# Antibody design against a Pedobacter helix-turn-helix protein

The starting design is an antibody Fv whose heavy chain (HC) and light chain (LC) loops lie across the helices and connecting loops of a helix-turn-helix domain-containing protein from Pedobacter. Every structure and binding outcome here is computed, not measured.

Target sequence, possibly one domain of the protein: MGEEMHYQLISERIRLKRIQLEITQEKMAAELKISISTYSKNEKNAKDIPLERFFHIAQLLDFPVEEIISQ

Starting design: VH: QVHLVQSGAEVKKPGASVKVSCKASGYTFTTGKIHWVRQAPGQRLEWMGWIKEALDLARYSQKFQDRVTITRDTSASTAYMELSSLRSEDTAVYYCALRMPSGFLYRPIIWGQGTMVTVSS VL: DIVMTQSPDSLAVSLGERATINCKSSQNLSFGGTNINYLAWYQQKPGQPPKLLFYWASRRESGVPDRFSGSGSGTDFTLTISSLQAEDVAVYYCHQYLTGRWTFGGGTKVEIK

The two are predicted to dock like this:
């Protein structure tokens, strides 16, 4: 419950920040060198994001990890 | 440490263009986002646009989008802002600012020293 | 765009007295269900770039004197100088960086009275 809800909050934050910065999932996927499908799944399921990719996403979105994971 | 050093002051005639440079010292240039902001005498700061190297992407203020172009030279760690069809109202100090992508307790924004552009006939 | 409104436009305060500067945003600057607000405060003296005082609304930048404080959340933010010093004469700006399309307050000129 708590942990799973926290991962869903992280997913929502990543998605909202990307939209606020006017960045498409296609652009994110291209820079991360992954498919659009993989990026879309990662954005919806932050628990499944590889650690290295998580930090790369944070950098691309100018979104400090402290803020992303904040409760 | 990251420092932003801008090109020197310029005097232009109406109708000309100006291109201001912003050189980042440090290794974070490719991961950060360079914003351009201007300030006319006695006025508030006014955002013009940004460029983010990692995304090969630029975005512009609606006010300036027809006249401003923001580019970069990654090998020189330098961003450029070019403003065309200059008018006297474009007389201002032009700043570059780096939005840091840091996920840690660092300050999010670093400013250049400013470049005075004077447009007069 | 997110509109930033500062008040007052100017403020005259005696040395050693409290100066209070308000900033309101047209949209909530907190993000993602957090209490983290994407608001910065700057001090600007003539001929100088803006000097960062606070980020995340209340996080003090290194070297900023303790007499300065930043507070507020959501749409309402305050910069307070608890005991005004002569060196604090400047224009102060608030800045939202929640979106990539930065917007700034109109500024508050603080003077000694």
């Amino acid at each position: 419950m708590g942990e799973e809800m926290h991962y869903q909050l992280i997913s929502e934050r990543i998605r909202l920040k990307r939209i606020q910065l006017e960045i498409t999932q296609e652009k994110m996927a291209a820079e991360l060198k992954i498919s659009i499908s993989t990026y879309s799944k990662n954005e919806k399921n932050a628990k499944d994001i590889p650690l290295e990719r998580f930090f790369h996403i944070a950098q691309l979105l100018d979104f400090p990890v402290e803020e992303i994971i904040s409760q | 440490q990251v420092h932003l050093v801008q090109s020197g002051a310029e005097v232009k005639k109406p109708g000309a263009s100006v291109k201001v440079s912003c050189k980042a010292s440090g290794y974070t240039f490719t991961t950060g986002k360079i914003h351009w902001v201007r300030q006319a005498p006695g006025q508030r700061l006014e955002w013009m646009g940004w460029i983010k190297e990692a995304l090969d992407l630029a975005r512009y203020s609606q006010k300036f989008q027809d006249r401003v172009t923001i580019t970069r030279d990654t090998s020189a760690s330098t961003a450029y802002m070019e403003l065309s069809s200059l008018r006297s109202e474009d007389t201002a100090v032009y700043y570059c600012a780096l939005r840091m992508p840091s996920g840690f307790l660092y300050r999010p924004i670093i400013w250049g020293q400013g470049t005075m552009v004077t447009v007069s006939s | 765009d997110i509109v930033m409104t500062q008040s007052p436009d100017s403020l005259a305060v005696s040395l050693g007295e409290r100066a209070t500067i308000n900033c309101k945003s047209s949209q909530n600057l907190s993000f993602g269900g957090t209490n983290i607000n994407y608001l910065a405060w700057y001090q600007q003296k003539p001929g100088q770039p803006p000097k960062l005082l606070f980020y995340w609304a209340s996080r003090r930048e290194s070297g900023v004197p303790d007499r300065f404080s930043g507070s507020g959340s959501g749409t309402d933010f305050t910069l307070t100088i608890s005991s005004l010093q002569a060196e604090d004469v400047a224009v102060y700006y608030c800045h939202q960086y929640l979106t990539g399309r930065w917007t700034f307050g109109g500024g508050t000129k603080v003077e000694i009275k």

Numbering runs sequentially along each chain, without an antibody numbering scheme. Binder residues are marked HC or LC, and unmarked residues belong to the target.

HC Lys33 and HC Lys52 form salt bridges with Asp62, while HC Arg59 and LC Arg101 do the same with Glu22. HC Leu55 rests against Ile23, Lys27, Glu31 and Leu60, and CDR-H3 hydrogen bonds to the backbone of Asp62 and Val65. In CDR-L1, LC Phe31 lies among Arg13, Leu16, Lys17, Gln20 and Phe63.

## 1. HC D56P + LC I36G

HC Asp56 in CDR-H2 only grazes Lys27, and LC Ile36 in CDR-L1 leans on Glu67. The mutant is predicted to bind more weakly than the starting design. Its placement is too uncertain to read contacts from. Proline restricts a backbone and glycine loosens it, so either change could disturb its loop.

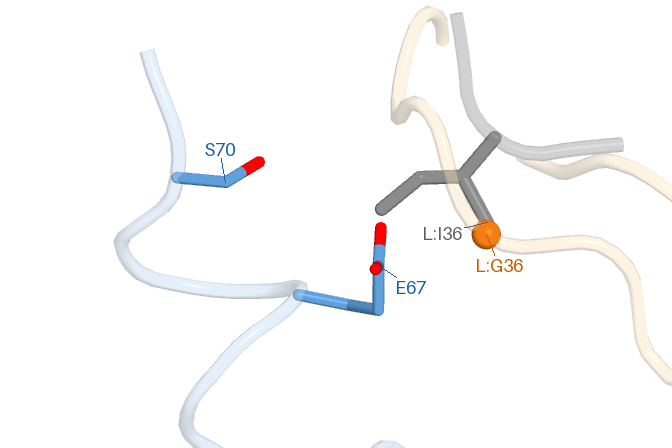
LC I36G near Glu67 and Ser70, with the old side chain in gray, the new one in orange and target residues in blue. Only one of the repeated predictions is pictured each time, with dashes for its possible hydrogen bonds; the discussion ignores those that don't recur across predictions.

## 2. HC L57R + LC F31Y

HC Leu57 in CDR-H2 touches Lys27, and LC Phe31 occupies the patch around Leu16 and Phe63. Computed binding goes down sharply, and the model finds no reliable binding position. Arginine may be repelled by Lys27, or the tyrosine hydroxyl may fit poorly where phenylalanine sat. The two effects cannot be separated.

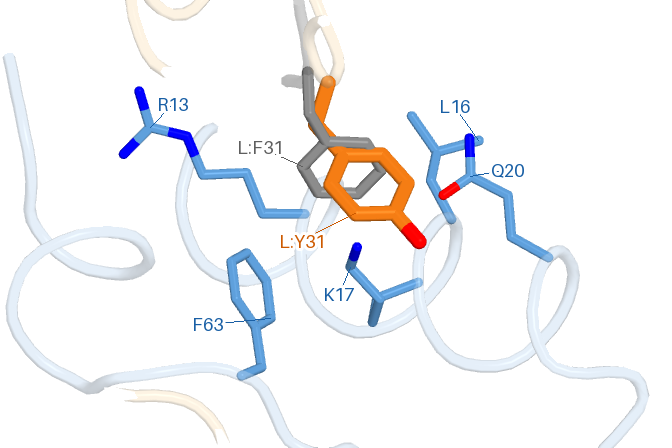
LC F31Y, overlaid on the earlier design's pose, with Arg13, Leu16, Lys17, Gln20 and Phe63.

## 3. HC G103L

HC Gly103 in CDR-H3 makes a backbone-to-backbone hydrogen bond with Val65. The mutant comes out far ahead in the prediction and becomes the best design so far. Leucine keeps that bond and settles against Phe55, Ala58, Gln59 and Val65, while LC Tyr38 gains a hydrogen bond to Lys17. In this version of the loop, covering a largely nonpolar surface is the likely benefit.

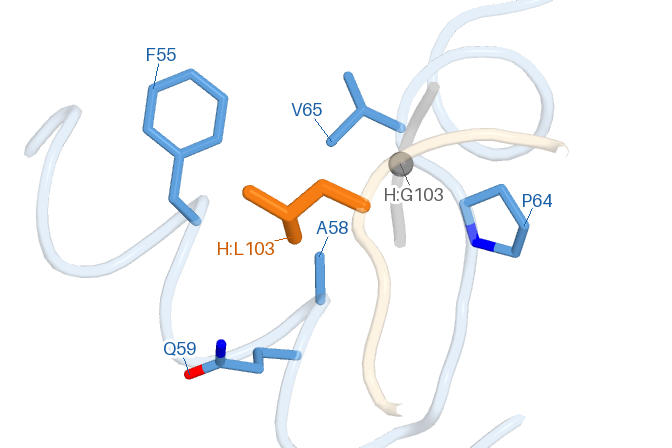
HC G103L with Phe55, Ala58, Gln59, Pro64 and Val65.

## 4. HC L57E + LC I36N

HC Leu57 now contacts Ile23 as well as Lys27, and LC Ile36 still lies against Glu67. The modelled interface deteriorates badly. The glutamate touches Lys27 without forming a salt bridge and leaves Ile23, while the asparagine hydrogen bonds to Glu67. HC Lys52 also loses Leu60 and its salt bridge to Asp62. Replacing nonpolar side chains may have unsettled the fit, though neither change can be singled out.

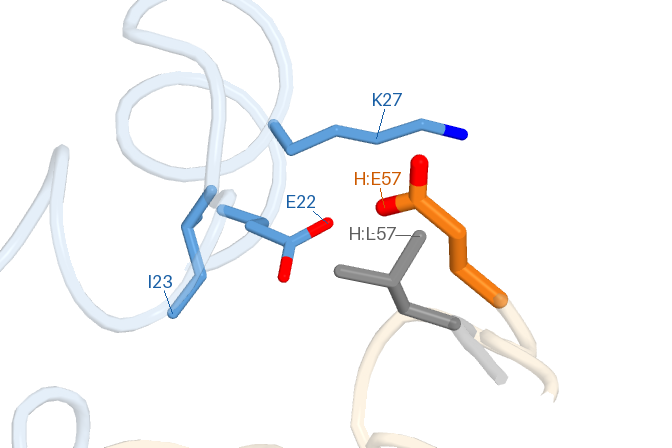
HC L57E with Glu22, Ile23 and Lys27.

## 5. HC K52Y

HC Lys52 in CDR-H2 lies along Leu60, hydrogen bonds to its backbone and pairs with Asp62. With tyrosine, the design is predicted to bind more weakly. The ring scarcely reaches Leu60, and a new salt bridge from HC Arg99 to Asp62 does not make up the difference. The site seems to suit a flexible side chain with a positive tip.

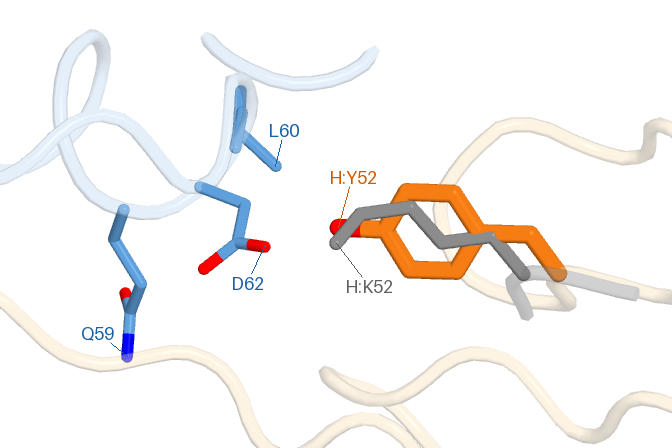
HC K52Y with Gln59, Leu60 and Asp62.

## 6. HC P101S + HC L105S

In CDR-H3, HC Pro101 brushes Gln59 and Asp62, and HC Leu105 rests on Pro64. Computed binding goes up, and both serines are carried forward.

HC Ser101 hydrogen bonds to the Gln59 backbone, while HC Ser105 makes little contact. HC Phe104 gains contact with Val65, and both it and HC Tyr106 form backbone hydrogen bonds with Glu66. HC Leu103 gives up its side-chain contact with Ala58 and Val65. The loop appears to resettle with more hydrogen bonding, a gain that can be credited only to the pair.

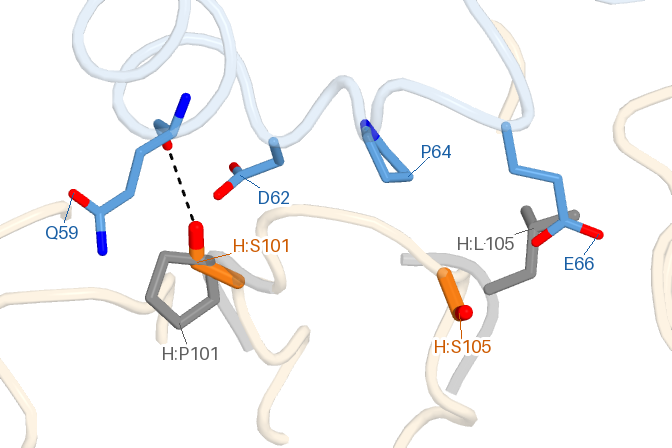
HC P101S + HC L105S with Gln59, Asp62, Pro64 and Glu66.

## 7. HC R59Y

HC Arg59 in CDR-H2 hydrogen bonds to the Glu22 backbone. The mutant falls far behind the best design so far in the prediction. Tyrosine keeps that bond and adds contact with Glu22, so the local contacts hardly explain the drop. Removing positive charge beside the glutamate is a plausible cause, even though the arginine has no salt bridge in this model.

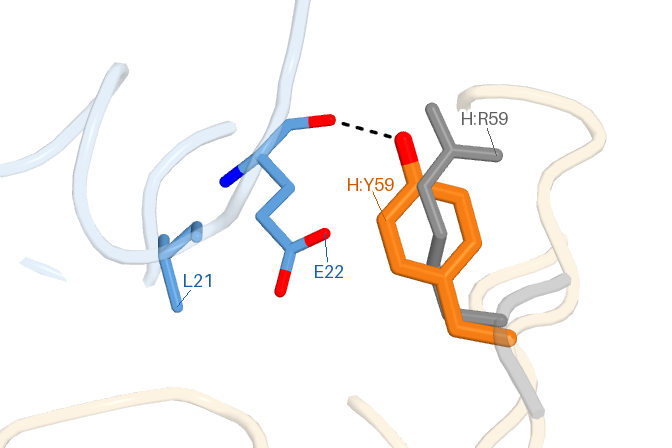
HC R59Y with Leu21 and Glu22.

## 8. HC R59Y + LC R101H

The same tyrosine is joined by a change at LC Arg101 in CDR-L3, which lies against Glu22 and forms a salt bridge with it. This mutant is also predicted to bind much more weakly. The tyrosine hydrogen bonds to Glu22, but the histidine holds no lasting contact. Glu22 has lost its arginine neighbors, although HC R59Y alone causes a large drop, leaving the histidine's share unclear.

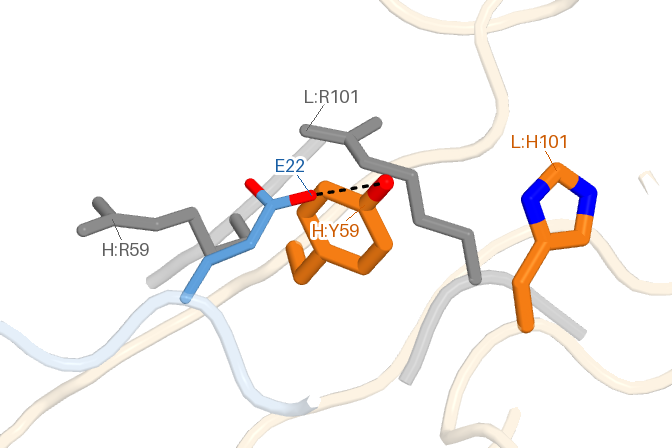
HC R59Y + LC R101H with Glu22.

## 9. HC S105E

HC Ser105 sits just within reach of Pro64 and Glu66. With glutamate here, the modelled interface deteriorates. The new side chain finds no steady partner, and the backbone bonds from HC Phe104 and HC Tyr106 to Glu66 disappear. Repulsion from Glu66 may push this stretch of the loop away.

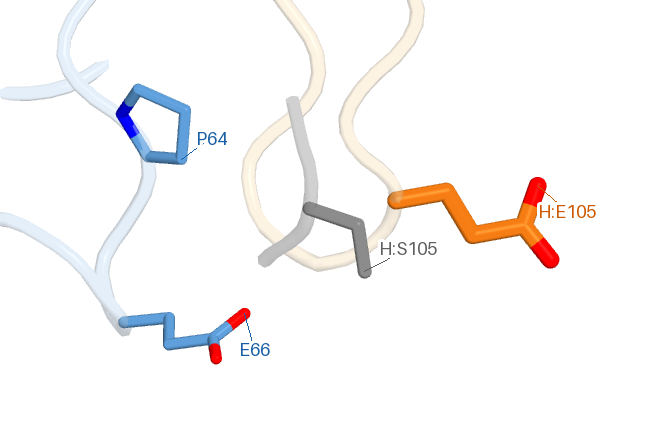
HC S105E with Pro64 and Glu66.

## 10. LC T34F

LC Thr34 in CDR-L1 touches Ser70, near the end of the target chain. The mutant comes out behind in the prediction. Phenylalanine contacts Arg13 instead, LC Ile36 leaves Ser70, and LC Asn35 loses its backbone pairing with Gln71. The bulky ring probably shifts the loop, at a cost that new polar contacts with Glu66 and Glu67 do not repay.

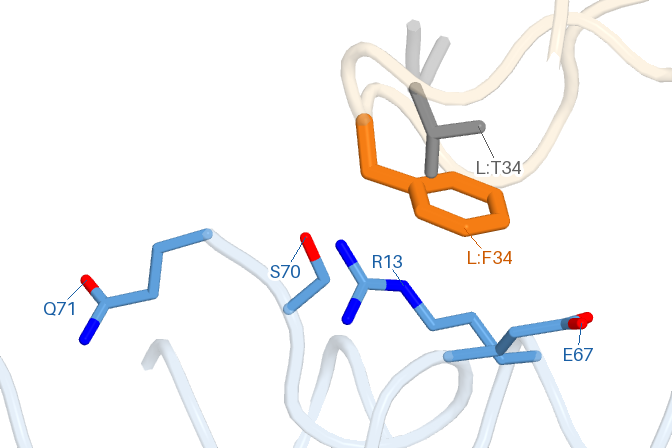
LC T34F with Arg13, Glu67, Ser70 and Gln71.

## 11. LC N35S

LC Asn35 in CDR-L1 rests against Gln71 and hydrogen bonds to its backbone. Computed binding is about the same, so asparagine stays. Serine preserves the hydrogen bonding with less surface contact, which suggests that a smaller polar residue is sufficient.

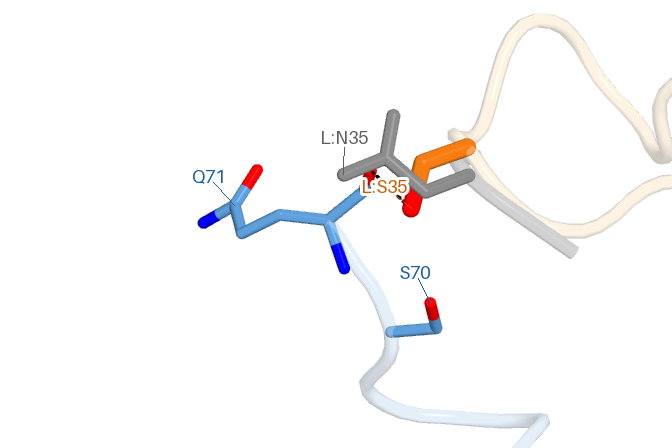
LC N35S with Ser70 and Gln71.

## 12. LC G32Y

LC Gly32 in CDR-L1 has only marginal contact with Arg13 and Leu16. The prediction comes out level, and the change is not kept. Tyrosine spreads over Leu9, Glu12 and Leu16, and its backbone bonds to Arg13. Contacts with Val65, Glu66 and Gln71 are lost elsewhere, perhaps cancelling the benefit.

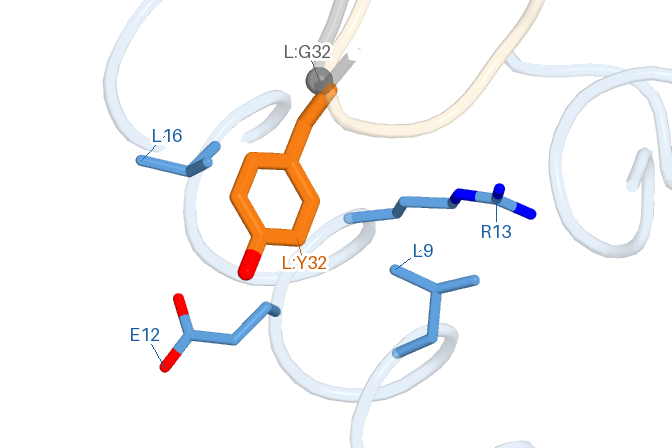
LC G32Y with Leu9, Glu12, Arg13 and Leu16.

## 13. HC K33R

HC Lys33 in CDR-H1 forms a salt bridge with Asp62. The mutant is predicted to bind more tightly and becomes the best design so far. Arginine retains the bridge and lies against both Leu21 and Asp62. Nearby, HC Ser101 gains a hydrogen bond to Asp62, and HC Lys52 one to the Gln59 backbone. The longer, broader side chain probably fills the site better while preserving its charge. Some bonds to Glu66 and Gln71 are lost, so these appear dispensable.

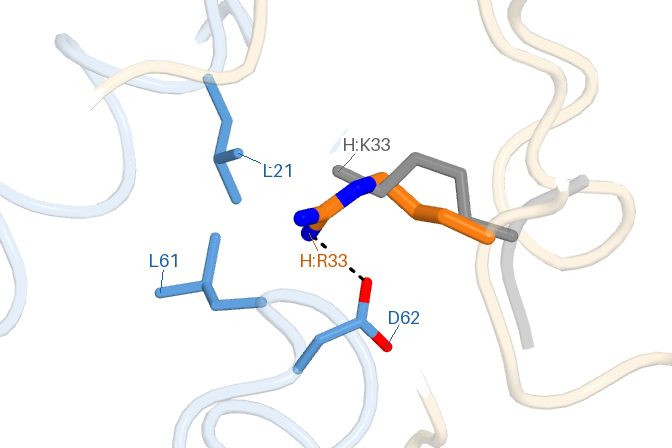
HC K33R with Leu21, Leu61 and Asp62.

## 14. HC Y106F

HC Tyr106 in CDR-H3 now only skims Glu66. The modelled interface is essentially unchanged, and tyrosine is retained. Phenylalanine makes no persistent contact, suggesting that the hydroxyl contributes little here.

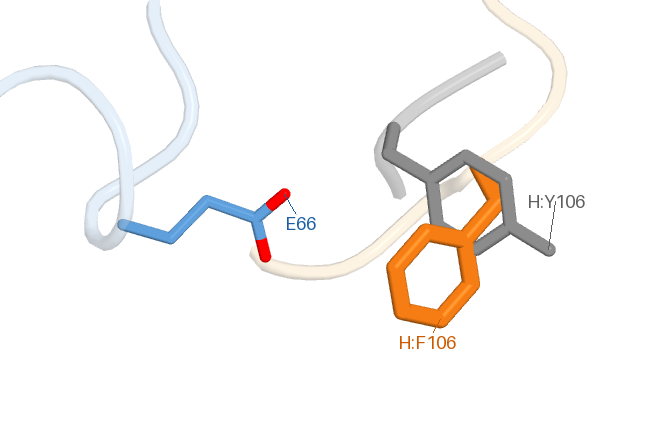
HC Y106F with Glu66.

## 15. HC T31P + LC R101E

HC Thr31 in CDR-H1 lightly touches Gln59 and Asp62, and LC Arg101 pairs with Glu22. Computed binding goes down. Proline remains marginal to the interface, and the glutamate has no stable contact. LC Gly100 loses its backbone bond to Gln20, while HC Arg59 takes up a salt bridge with Glu22. Placing an acid beside Glu22 is the likelier problem, but the proline may contribute.

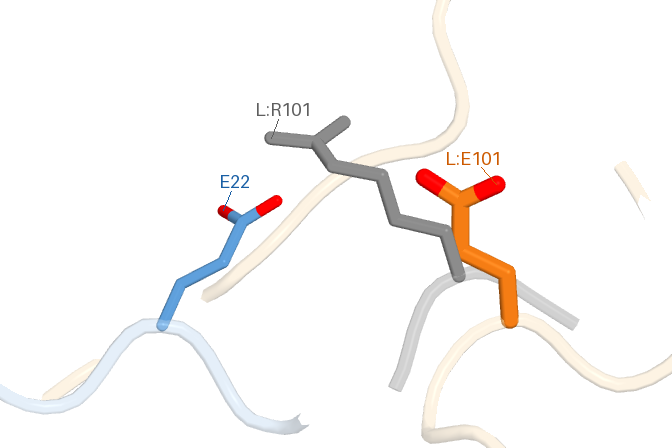
LC R101E with Glu22.

## 16. HC L57Y

HC Leu57 rests on Ile23. The mutant is predicted to bind about as well as the best design so far and is not adopted. Tyrosine covers Ile23 and Lys27 and takes over the bond to the Glu22 backbone from HC Arg59, which switches to a salt bridge. The position appears to accept a large uncharged side chain that stays in touch with Ile23.

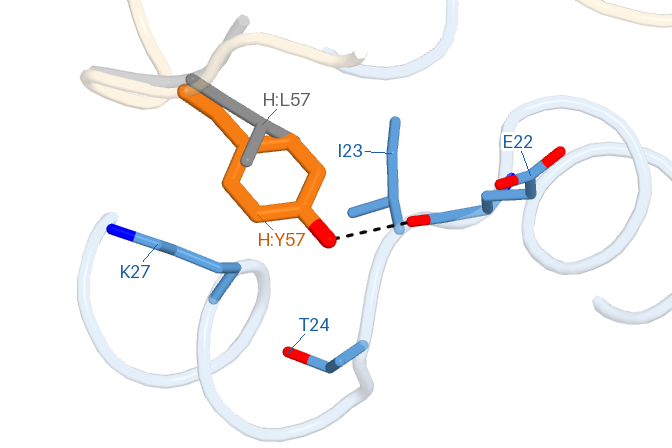
HC L57Y with Glu22, Ile23, Thr24 and Lys27.

## 17. HC R33I + HC M100F

HC Arg33 contacts Leu21 and pairs with Asp62, whereas HC Met100 in CDR-H3 has no regular target contact. The modelled interface deteriorates. Isoleucine keeps Leu21 but loses Asp62, and the phenylalanine also stays off the target. HC Ser101 loses its hydrogen bonds, and HC Arg99 comes close to the like-charged Lys17. The missing salt bridge is a likely cause, although the phenylalanine could act indirectly.

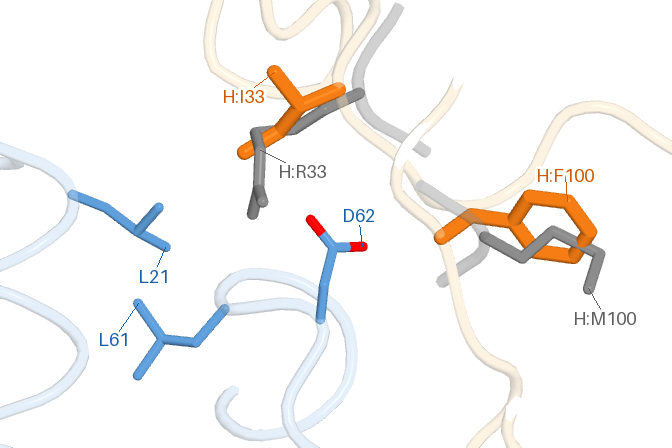
HC R33I + HC M100F with Leu21, Leu61 and Asp62.

## 18. HC L103G + LC R101H

HC Leu103 touches Phe55 and pairs its backbone with Val65, and LC Arg101 forms its salt bridge with Glu22. Computed binding holds about steady, and neither change is kept.

Glycine loses Phe55 but preserves the backbone bond, while HC Phe104 adds another to Val65 and HC Ser102 reaches Pro64. Histidine hydrogen bonds to Glu22, this time with HC Arg59 still present. The serine-containing loop may depend less on leucine than the original did, though the paired changes could mask each other.

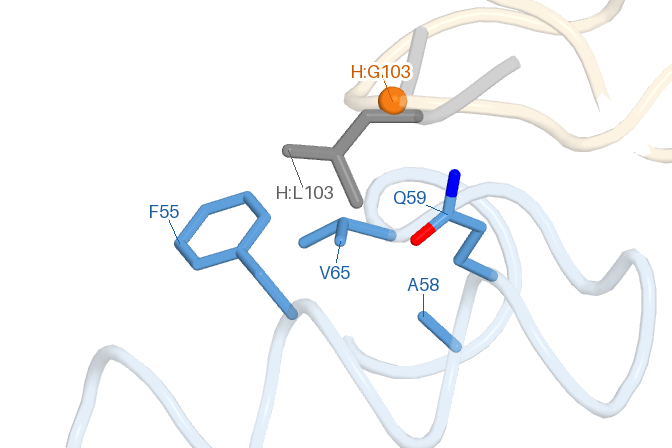
HC L103G with Phe55, Ala58, Gln59 and Val65.

## What the predictions favor

The best design overall is mutant 13, which carries HC K33R + HC P101S + HC G103L + HC L105S and the original light chain. It is predicted to bind much more tightly than the starting design, with a confidently modelled interface.

Final design: VH: QVHLVQSGAEVKKPGASVKVSCKASGYTFTTGRIHWVRQAPGQRLEWMGWIKEALDLARYSQKFQDRVTITRDTSASTAYMELSSLRSEDTAVYYCALRMSSLFSYRPIIWGQGTMVTVSS VL: DIVMTQSPDSLAVSLGERATINCKSSQNLSFGGTNINYLAWYQQKPGQPPKLLFYWASRRESGVPDRFSGSGSGTDFTLTISSLQAEDVAVYYCHQYLTGRWTFGGGTKVEIK

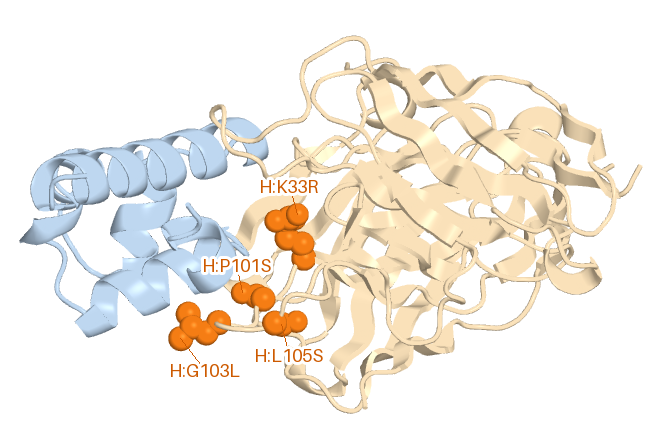
The final complex, with the target in pale blue, the binder in pale orange and side chains that differ from the start as orange spheres.

The predictions favor positive side chains around the target's acidic loop residues. Asp62 is best served by HC Arg33 and HC Lys52. At Glu22, HC Arg59 appears especially important, while LC Arg101 also pairs with it and can give way to histidine in one setting.

Along Gln59 to Val65, the models favor a CDR-H3 that hydrogen bonds to the target backbone, with serines at HC 101 and HC 105. Leucine at HC 103 covers Phe55 and gives a large predicted gain in the original loop, but may matter less once the serines are present. Ile23 suits leucine or tyrosine at HC 57. LC Phe31 on the Leu16 and Phe63 patch, and HC Leu55 beside Ile23 and Leu60, persist throughout the improved designs, though neither is tested alone.

The predictions argue against tyrosine at HC 52 or HC 59, an acid at HC 105 and a bulky ring at LC 34. On weaker evidence from paired changes, they also discourage charge at HC 57, an acid at LC 101, loss of the positive charge at HC 33 and replacement of LC Ile36 with glycine or asparagine.